# Side-chain swaps in a nanobody against a bacterial GIY-YIG domain-containing protein

The nanobody covered a surface of its target, a bacterial GIY-YIG domain-containing protein, made up of a helix, a β-strand and the nearby loops. All structures and outcomes reported here were computed, and none was measured experimentally.

Target sequence: MAEMVETVDQAEPPTYQLLIQVAQPVTVTVGRLGPCSFPAGRYVYTGSARRNMAARLARHLSPHKLLHWHIDYLLTAPGVQVVGTRLFDEPECQINRNMPGEVLIPGFGSTDCQAGCGSHLKYLGV

Starting nanobody sequence: DVQLVESGGGLVQPGGSLRLSCAASGRTSSIYFMGWFRQAPGKEREFIGAITWSGGTTYYALSEKGRFTISRDNSKNTLYLQMNSLRPEDTAVYYCAALARPSYDSGVFLLYWGQGTLVTVSS

Predicted starting complex, target first:
């Protein structure tokens, strides 16, 4: 059975960014990273989806989900919300490397990163 | 740019039904998906569900569990939320949102919001 029509006719960009607002400082236990402190302000998370980008983005917008990725722990914390997203054709690590901002949480979202990015979450300030 | 106008909110009795509409205008061909959110007094904004604009595939937050149905009419560029078996806990401002490109050649999508429509469920 070929579900190829959707993937062929709608070659989706593999890389996305979530534009995130943290309203007030929050400390969140992020899986095996343990307690992580997030100052208030704007953040950008860079990730990728092999298929069905729309489902991935809808999941990130949902407050009720099984916590799987580091980003899930942040997005379900109080006062944290996605305010926008960007889609890119370029690979995730390339987009993340070119994104300005501070790395506050080393290893965040980069467990499988082979490019040595350090973190796929950047803090842009208040 | 995309502009979103919600309508259909109002006062309804518990157990009742209500259909919300969200008319999209402007660069509607740039829409990737549209969705519904709500914010009850004193609570965080809550995702209800979304529909892809091209394929018509729906996604619902697990907490919704079957009382709400999202649909669209692309000929009218309109998103709908059918709400059945309404409860006082459903009282909230309901927002339409669209993920769309800000310009014709943009490689990025932004999230656009409507102004919201109030739904009050009370006897």
């Amino acid at each position: 059975m070929a579900e190829m029509v959707e993937t062929v006719d709608q070659a989706e960009p593999p890389t996305y960014q979530l534009l995130i607002q943290v309203a007030q400082p929050v400390t969140v236990t992020v899986g095996r990273l343990g307690p992580c402190s997030f100052p208030a302000g704007r953040y950008v998370y860079t990730g990728s989806a092999r298929r069905n980008m729309a489902a991935r983005l809808a999941r990130h917008l949902s407050p009720h989900k099984l916590l799987h990725w580091h980003i899930d722990y942040l997005l379900t914390a109080p006062g944290v919300q996605v305010v926008g997203t960007r889609l890119f054709d370029e690979p995730e690590c390339q987009i993340n490397r070119n994104m300005p901002g501070e790395v506050l949480i080393p290893g965040f979202g980069s467990t499988d990163c082979q490019a040595g990015c350090g973190s796929h979450l950047k803090y842009l300030g208040v | 740019d995309v502009q979103l106008v919600e309508s259909g909110g109002g006062l309804v009795q518990p157990g009742g039904s209500l259909r919300l509409s969200c008319a999209a205008s402007g660069r509607t061909s740039s829409i990737y998906f549209m969705g519904w959110f709500r914010q009850a007094p004193g609570k965080e904004r809550e995702f209800i569900g979304a529909i892809t604009w091209s394929g018509g595939t729906t996604y619902y937050a697990l907490s919704e569990k079957g009382r709400f149905t999202i649909s669209r009419d692309n000929s009218k560029n309109t998103l709908y939320l059918q709400m059945n078996s309404l409860r006082p806990e459903d009282t909230a401002v309901y927002y339409c949102a669209a993920l769309a490109r800000p310009s014709y050649d943009s490689g990025v999508f932004l999230l656009y919001w409507g102004q919201g429509t109030l739904v009050t469920v009370s006897s």

Residues are numbered sequentially along each chain, not by an antibody scheme. In the starting model, the target helix presented A54, A55, L57, A58 and L61 to binder residues Y32 and F33 in CDR1, Y59 in CDR2, and F37 and F47 in the framework. The binder's CDR3 met the target strand, from V83 to the adjoining F88, through L99, V108, F109 and L111. Framework residues E44 and S63 reached target loop residues G79 and H64, respectively.

(1) The first variant carried Y32V in CDR1; predicted affinity decreased relative to the starting design. The tyrosine had rested against target A54 and hydrogen-bonded to its backbone and to target E12. With valine, the binder could not be placed reliably. Valine is short and has no hydroxyl, so it probably could not replace these interactions, and Y32 was retained.

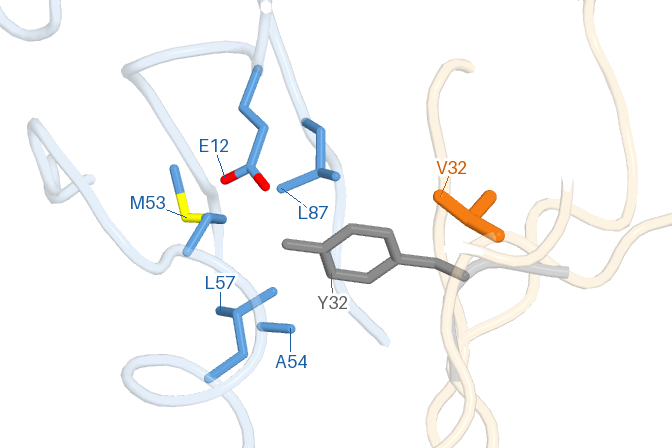
Y32V near target E12, A54 and L57, with the old side chain in gray, the new one in orange and target residues in blue. The close-ups each come from a single predicted structure, whose polar contacts are dashed; the description keeps to bonds found in a majority of the models.

(2) Following V108T in CDR3, the target was predicted to be bound far better than by the starting design. Valine had lain against target R86 and F88. Threonine gave up F88 but stayed against R86 and formed a hydrogen bond to it. Threonine has nearly the shape of valine, with a hydroxyl in place of one methyl, and this polar group likely suited the position beside the arginine. V108T was carried forward.

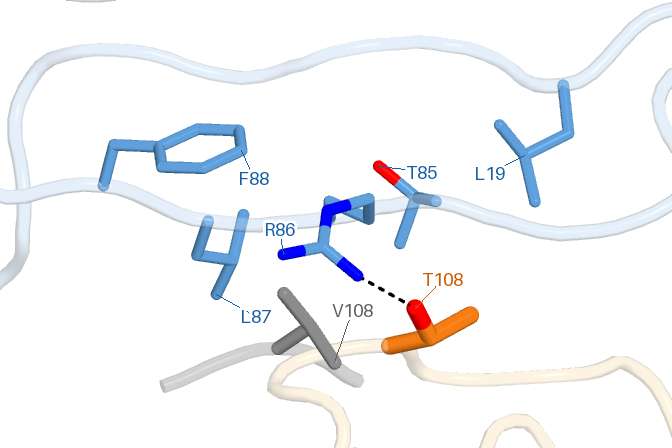
V108T beside target T85, R86, L87 and F88.

(3) With G55S included in CDR2, the binder was expected to underperform the best design so far. Neither residue made a persistent contact with the target, so the contacts did not explain the loss. Glycine may have allowed a loop conformation less accessible to serine. The swap was dropped.

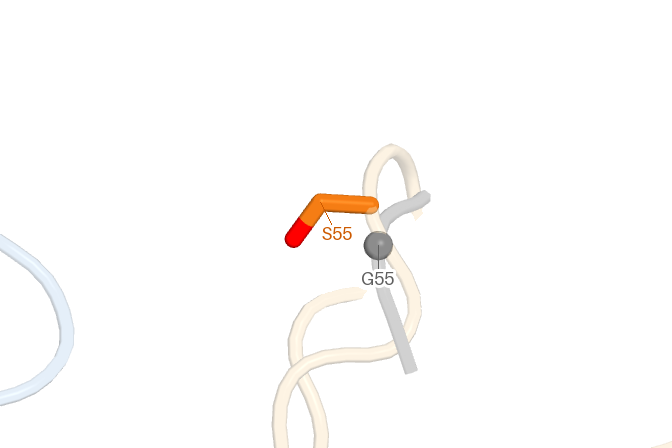
G55S, with no target residue near enough to be shown.

(4) Introduced into the best design so far, L99H in CDR3 produced a large loss in predicted binding. Leucine had been in contact with target T85, whereas the histidine variant had no dependable binding arrangement. A rigid, polar ring may have fitted poorly near the nonpolar target residues L57 and L87. L99 was kept.

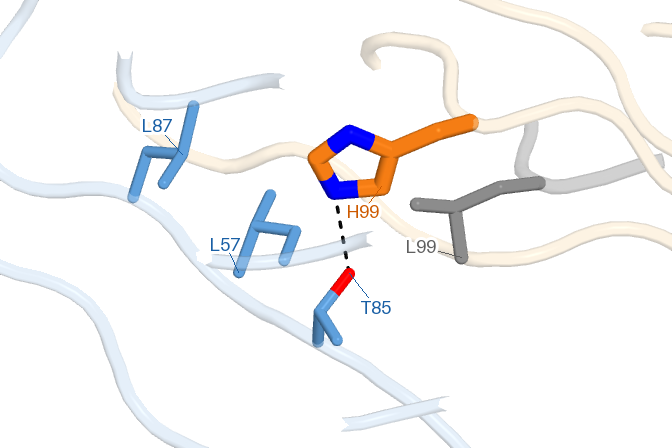
L99H near target L57, T85 and L87.

(5) Given Y32T in CDR1, modelled binding dropped sharply against the best design so far. In that design, the tyrosine touched target A54 and L87 and hydrogen-bonded to the A54 backbone. The threonine variant could not be positioned with confidence. Its hydroxyl sits much closer to the main chain, suggesting that a hydroxyl without the reach of the ring was insufficient. The swap was discarded.

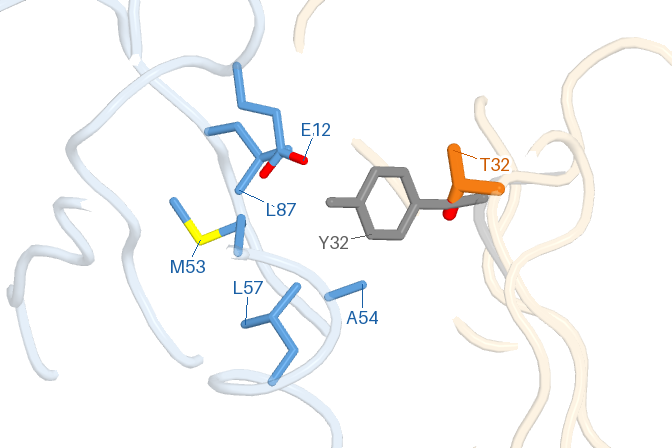
Y32T, overlaid on the earlier design's pose, near target E12, A54 and L87.

(6) The next variant carried S106P in CDR3; predicted affinity increased relative to the best design so far. Neither serine nor proline engaged the target steadily, so no direct contact accounted for the gain. Proline restricts the backbone and may have helped hold CDR3 in a shape suited to the target strand. S106P was carried forward with V108T.

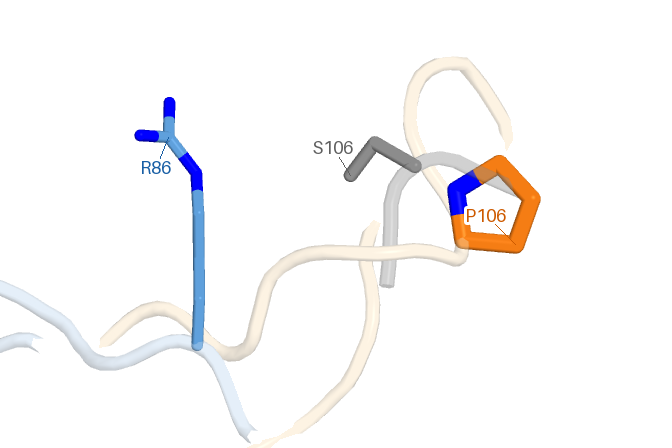
S106P with target R86.

(7) Following G55S in CDR2, now on the S106P+V108T background, the target was predicted to be bound less well than by the best design so far. Position 55 again had no lasting target contact, but binder E44 lost its packing against target P78, and binder S63 lost its contact with target H64. These distant changes could reflect a small shift in how the nanobody sat. Glycine was retained.

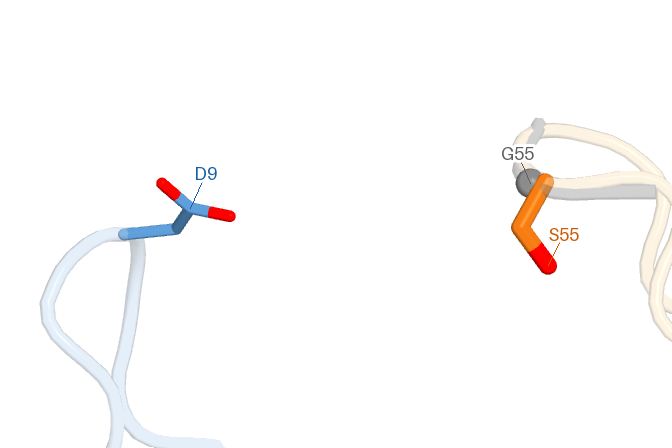
G55S with target D9.

(8) With Y59F included in CDR2, the binder was expected to fall far short of the best design so far. Tyrosine had hydrogen-bonded to target N52 and lain across target N52, A54, A55 and A58. Phenylalanine kept only the contacts with A54 and A55. Elsewhere, binder Y32 gained a contact with target L57, and binder E44 lost one with target P78. Because the swap removed only the hydroxyl, the bond to N52 probably helped seat the ring along the helix. Y59 was kept.

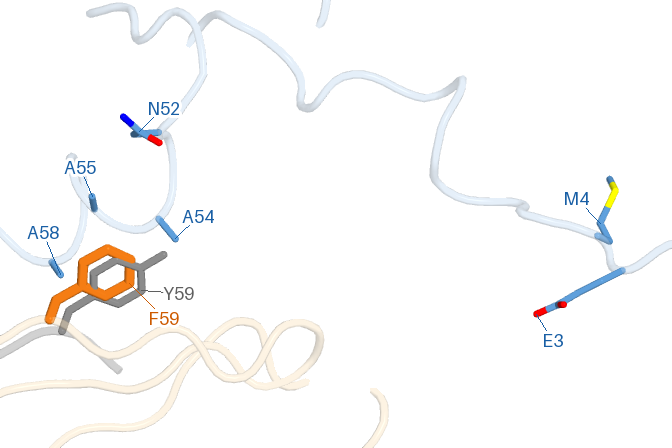
Y59F beside target N52, A54, A55 and A58.

(9) Introduced into the best design so far, F109L in CDR3 produced a loss in computed binding. Both residues formed a main-chain hydrogen bond with the backbone of target T85 and lay against target T85 and L87. The contact partners therefore did not explain the difference, although the broader aromatic ring may have covered the strand more fully. The swap was not adopted.

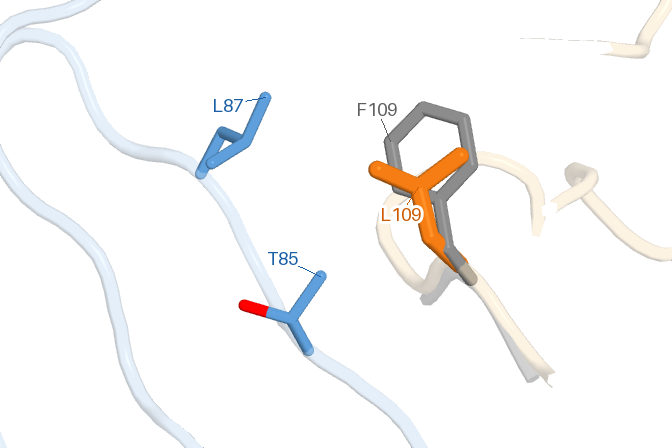
F109L beside target T85 and L87.

(10) Given T57I in CDR2, predicted binding stayed about level with the best design so far. Threonine had no stable target contact, while isoleucine reached target V5, near the N-terminus. This nonpolar contact lay outside the main site and apparently added little. T57 remained.

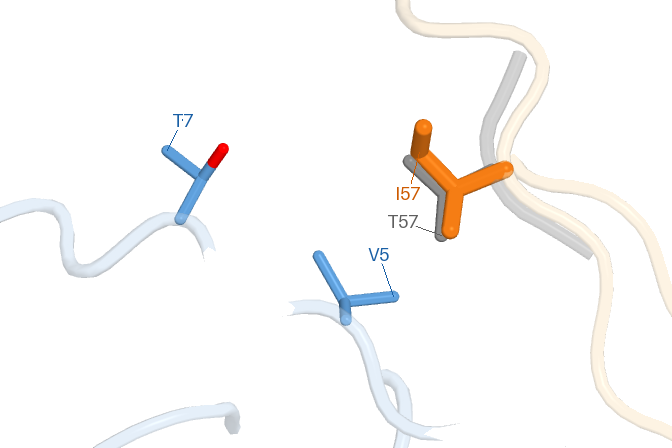
T57I near target V5 and T7.

(11) This variant carried Y59I in CDR2; predicted affinity decreased relative to the best design so far. Isoleucine preserved the contacts with target A54, A55 and A58 but lost both the hydrogen bond and the packing at target N52. The penalty was smaller than with phenylalanine, possibly because A58 remained covered. Both results pointed to a role for the N52 interaction, and tyrosine stayed.

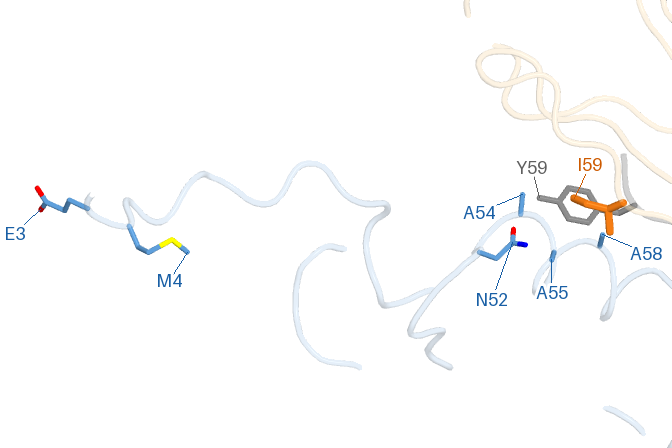
Y59I beside target N52, A54, A55 and A58.

(12) Following Y32S in CDR1, the target was predicted to be bound far more weakly than by the best design so far. Tyrosine had sat against target A54 and bonded to its backbone, and no reliable complex emerged with serine. Like valine and threonine, serine was probably too short to span the distance to the helix. Y32 was retained.

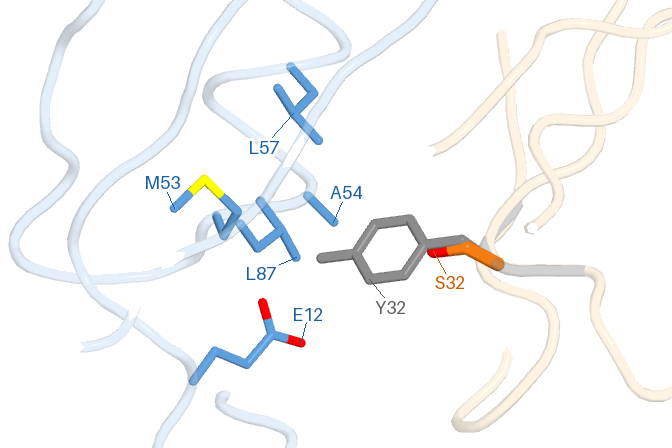
Y32S, overlaid on the earlier design's pose, near target M53, A54 and L57.

(13) With T58M included in CDR2, the binder was expected to underperform the best design so far. Neither side chain held a contact with the target. However, neighbouring binder Y59 lost its packing against target N52, and binder F37 no longer touched target L61. Replacing the β-branched threonine may have disturbed the support for these helix-facing residues. The swap was dropped.

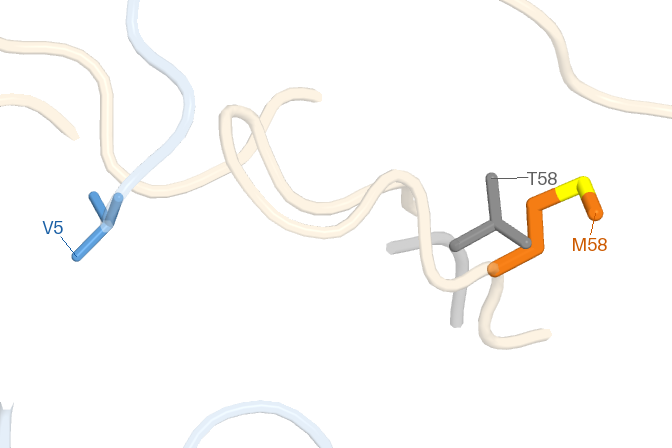
T58M with target V5.

(14) Introduced into the best design so far, S54T in CDR2 produced essentially no net change in predicted binding. Neither residue interacted consistently with the target, and an extra methyl group at such a position plausibly mattered little. S54 was left in place.

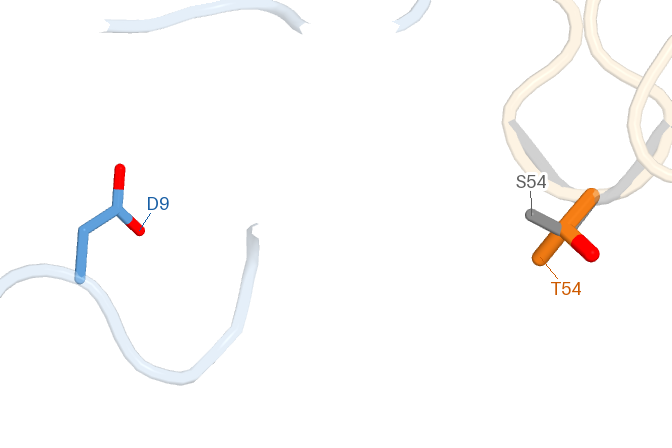
S54T with target D9.

(15) Given L111N in CDR3, computed binding fell steeply from that of the best design so far. The leucine backbone had hydrogen-bonded to the backbone of target V83, whereas the placement of the asparagine variant was uncertain. Asparagine could in principle make the same bond, so its polar side chain was the likelier cause, being poorly matched to nearby target L61, V82 and V83. The swap was discarded.

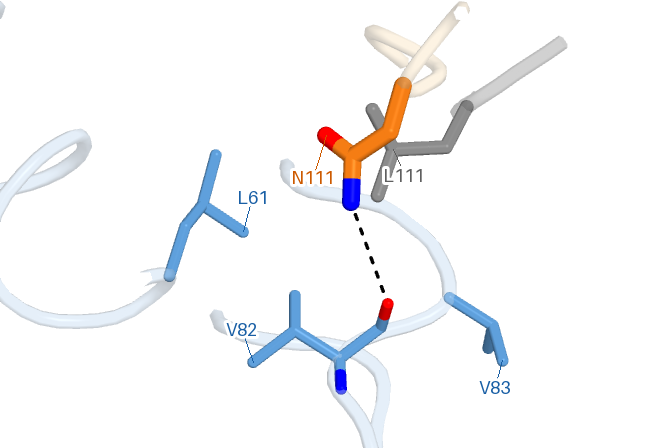
L111N near target L61, V82 and V83.

(16) Another variant carried L111F in CDR3; predicted affinity increased relative to the best design so far. Phenylalanine preserved the backbone bond to target V83 and added packing against target L61, V82 and V83. The larger ring probably filled the nonpolar space between helix and strand more completely. Binder L62 also gained packing and a backbone hydrogen bond with target S62, while binder F47 lost its contact with target S62 and binder L99 lost its contact with target T85. L111F was carried forward.

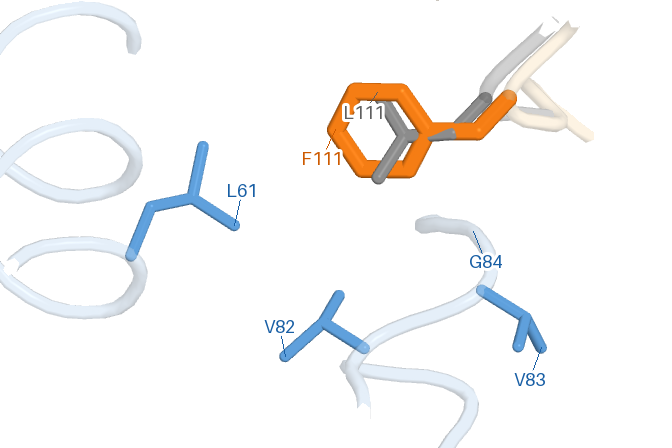
L111F near target L61, V82, V83 and G84.

(17) Following F109N in CDR3, the target was predicted to be bound less well than by the best design so far. Asparagine maintained the main-chain bond with target T85 but lost the ring's contacts with target T85 and L87. Binder Y32 also lost its hydrogen bond to the target A54 backbone, and binder L62 lost its interactions with target S62. As with leucine, backbone pairing apparently did not make up for the missing ring. F109 was kept.

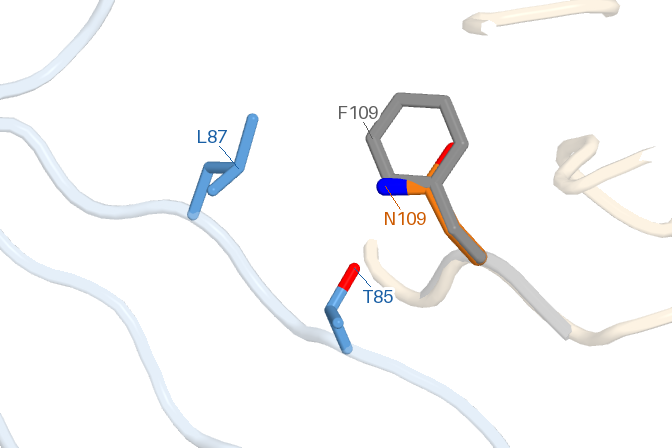
F109N beside target T85 and L87.

(18) With F33K included in CDR1, the binder was expected to underperform the best design so far by a wide margin. Phenylalanine had nestled against target L57 and L61, and the lysine variant yielded no trustworthy arrangement on the target. Burying a charge against these leucines, while giving up the aromatic surface, was probably costly. F33 was retained.

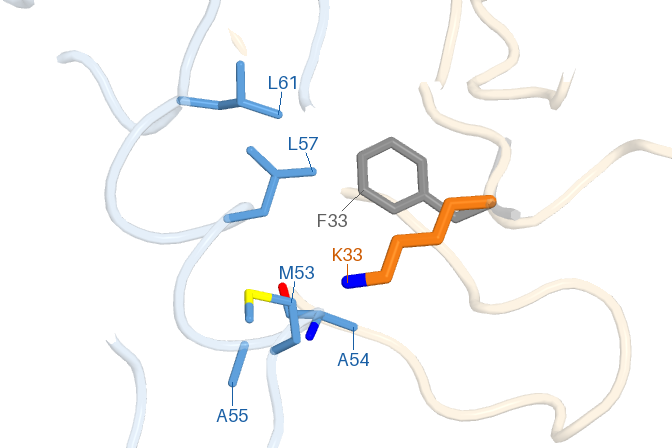
F33K, overlaid on the earlier design's pose, near target A54, L57 and L61.

The best design overall was S106P+V108T+L111F. It was predicted to bind far better than the starting nanobody, and its interface was modelled with confidence.

Final nanobody sequence: DVQLVESGGGLVQPGGSLRLSCAASGRTSSIYFMGWFRQAPGKEREFIGAITWSGGTTYYALSEKGRFTISRDNSKNTLYLQMNSLRPEDTAVYYCAALARPSYDPGTFLFYWGQGTLVTVSS

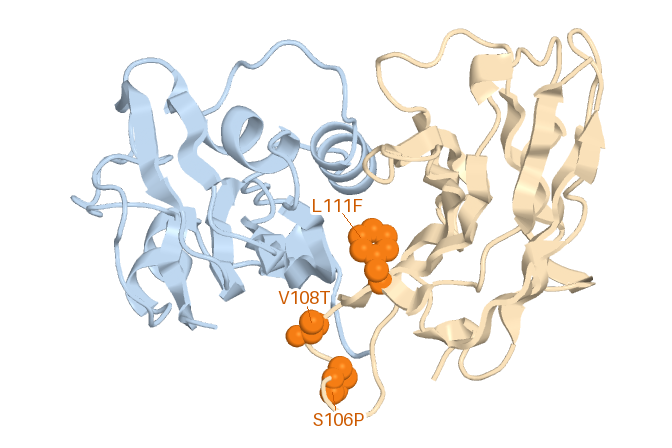
The whole final complex, with the target in pale blue, the binder in pale orange and the side chains changed by S106P+V108T+L111F as orange spheres.

Along the target helix, the predictions favored aromatic binder residues. Y32 reached the backbone of target A54, Y59 bonded to target N52 while covering the helix alanines, and F33 lay against target L57 and L61. Binder F37 and F47 also met target L61, although they were not varied. Along the target strand, the predictions favored backbone pairing combined with phenylalanine at binder positions 109 and 111, the first over target T85 and L87 and the second against target L61, V82 and V83. They also favored a small hydroxyl-bearing residue, threonine, at binder position 108 to bond with target R86, and proline at binder position 106.

By the same predictions, the binder changes to avoid were short side chains at 32, loss of the tyrosine hydroxyl at 59, smaller nonaromatic residues at 109, and polar or charged replacements at 33, 99 and 111. Binder G55 and T58 were best left unchanged despite having no steady contact with the target, whereas the swaps tried at 54 and 57 were tolerated without predicted benefit.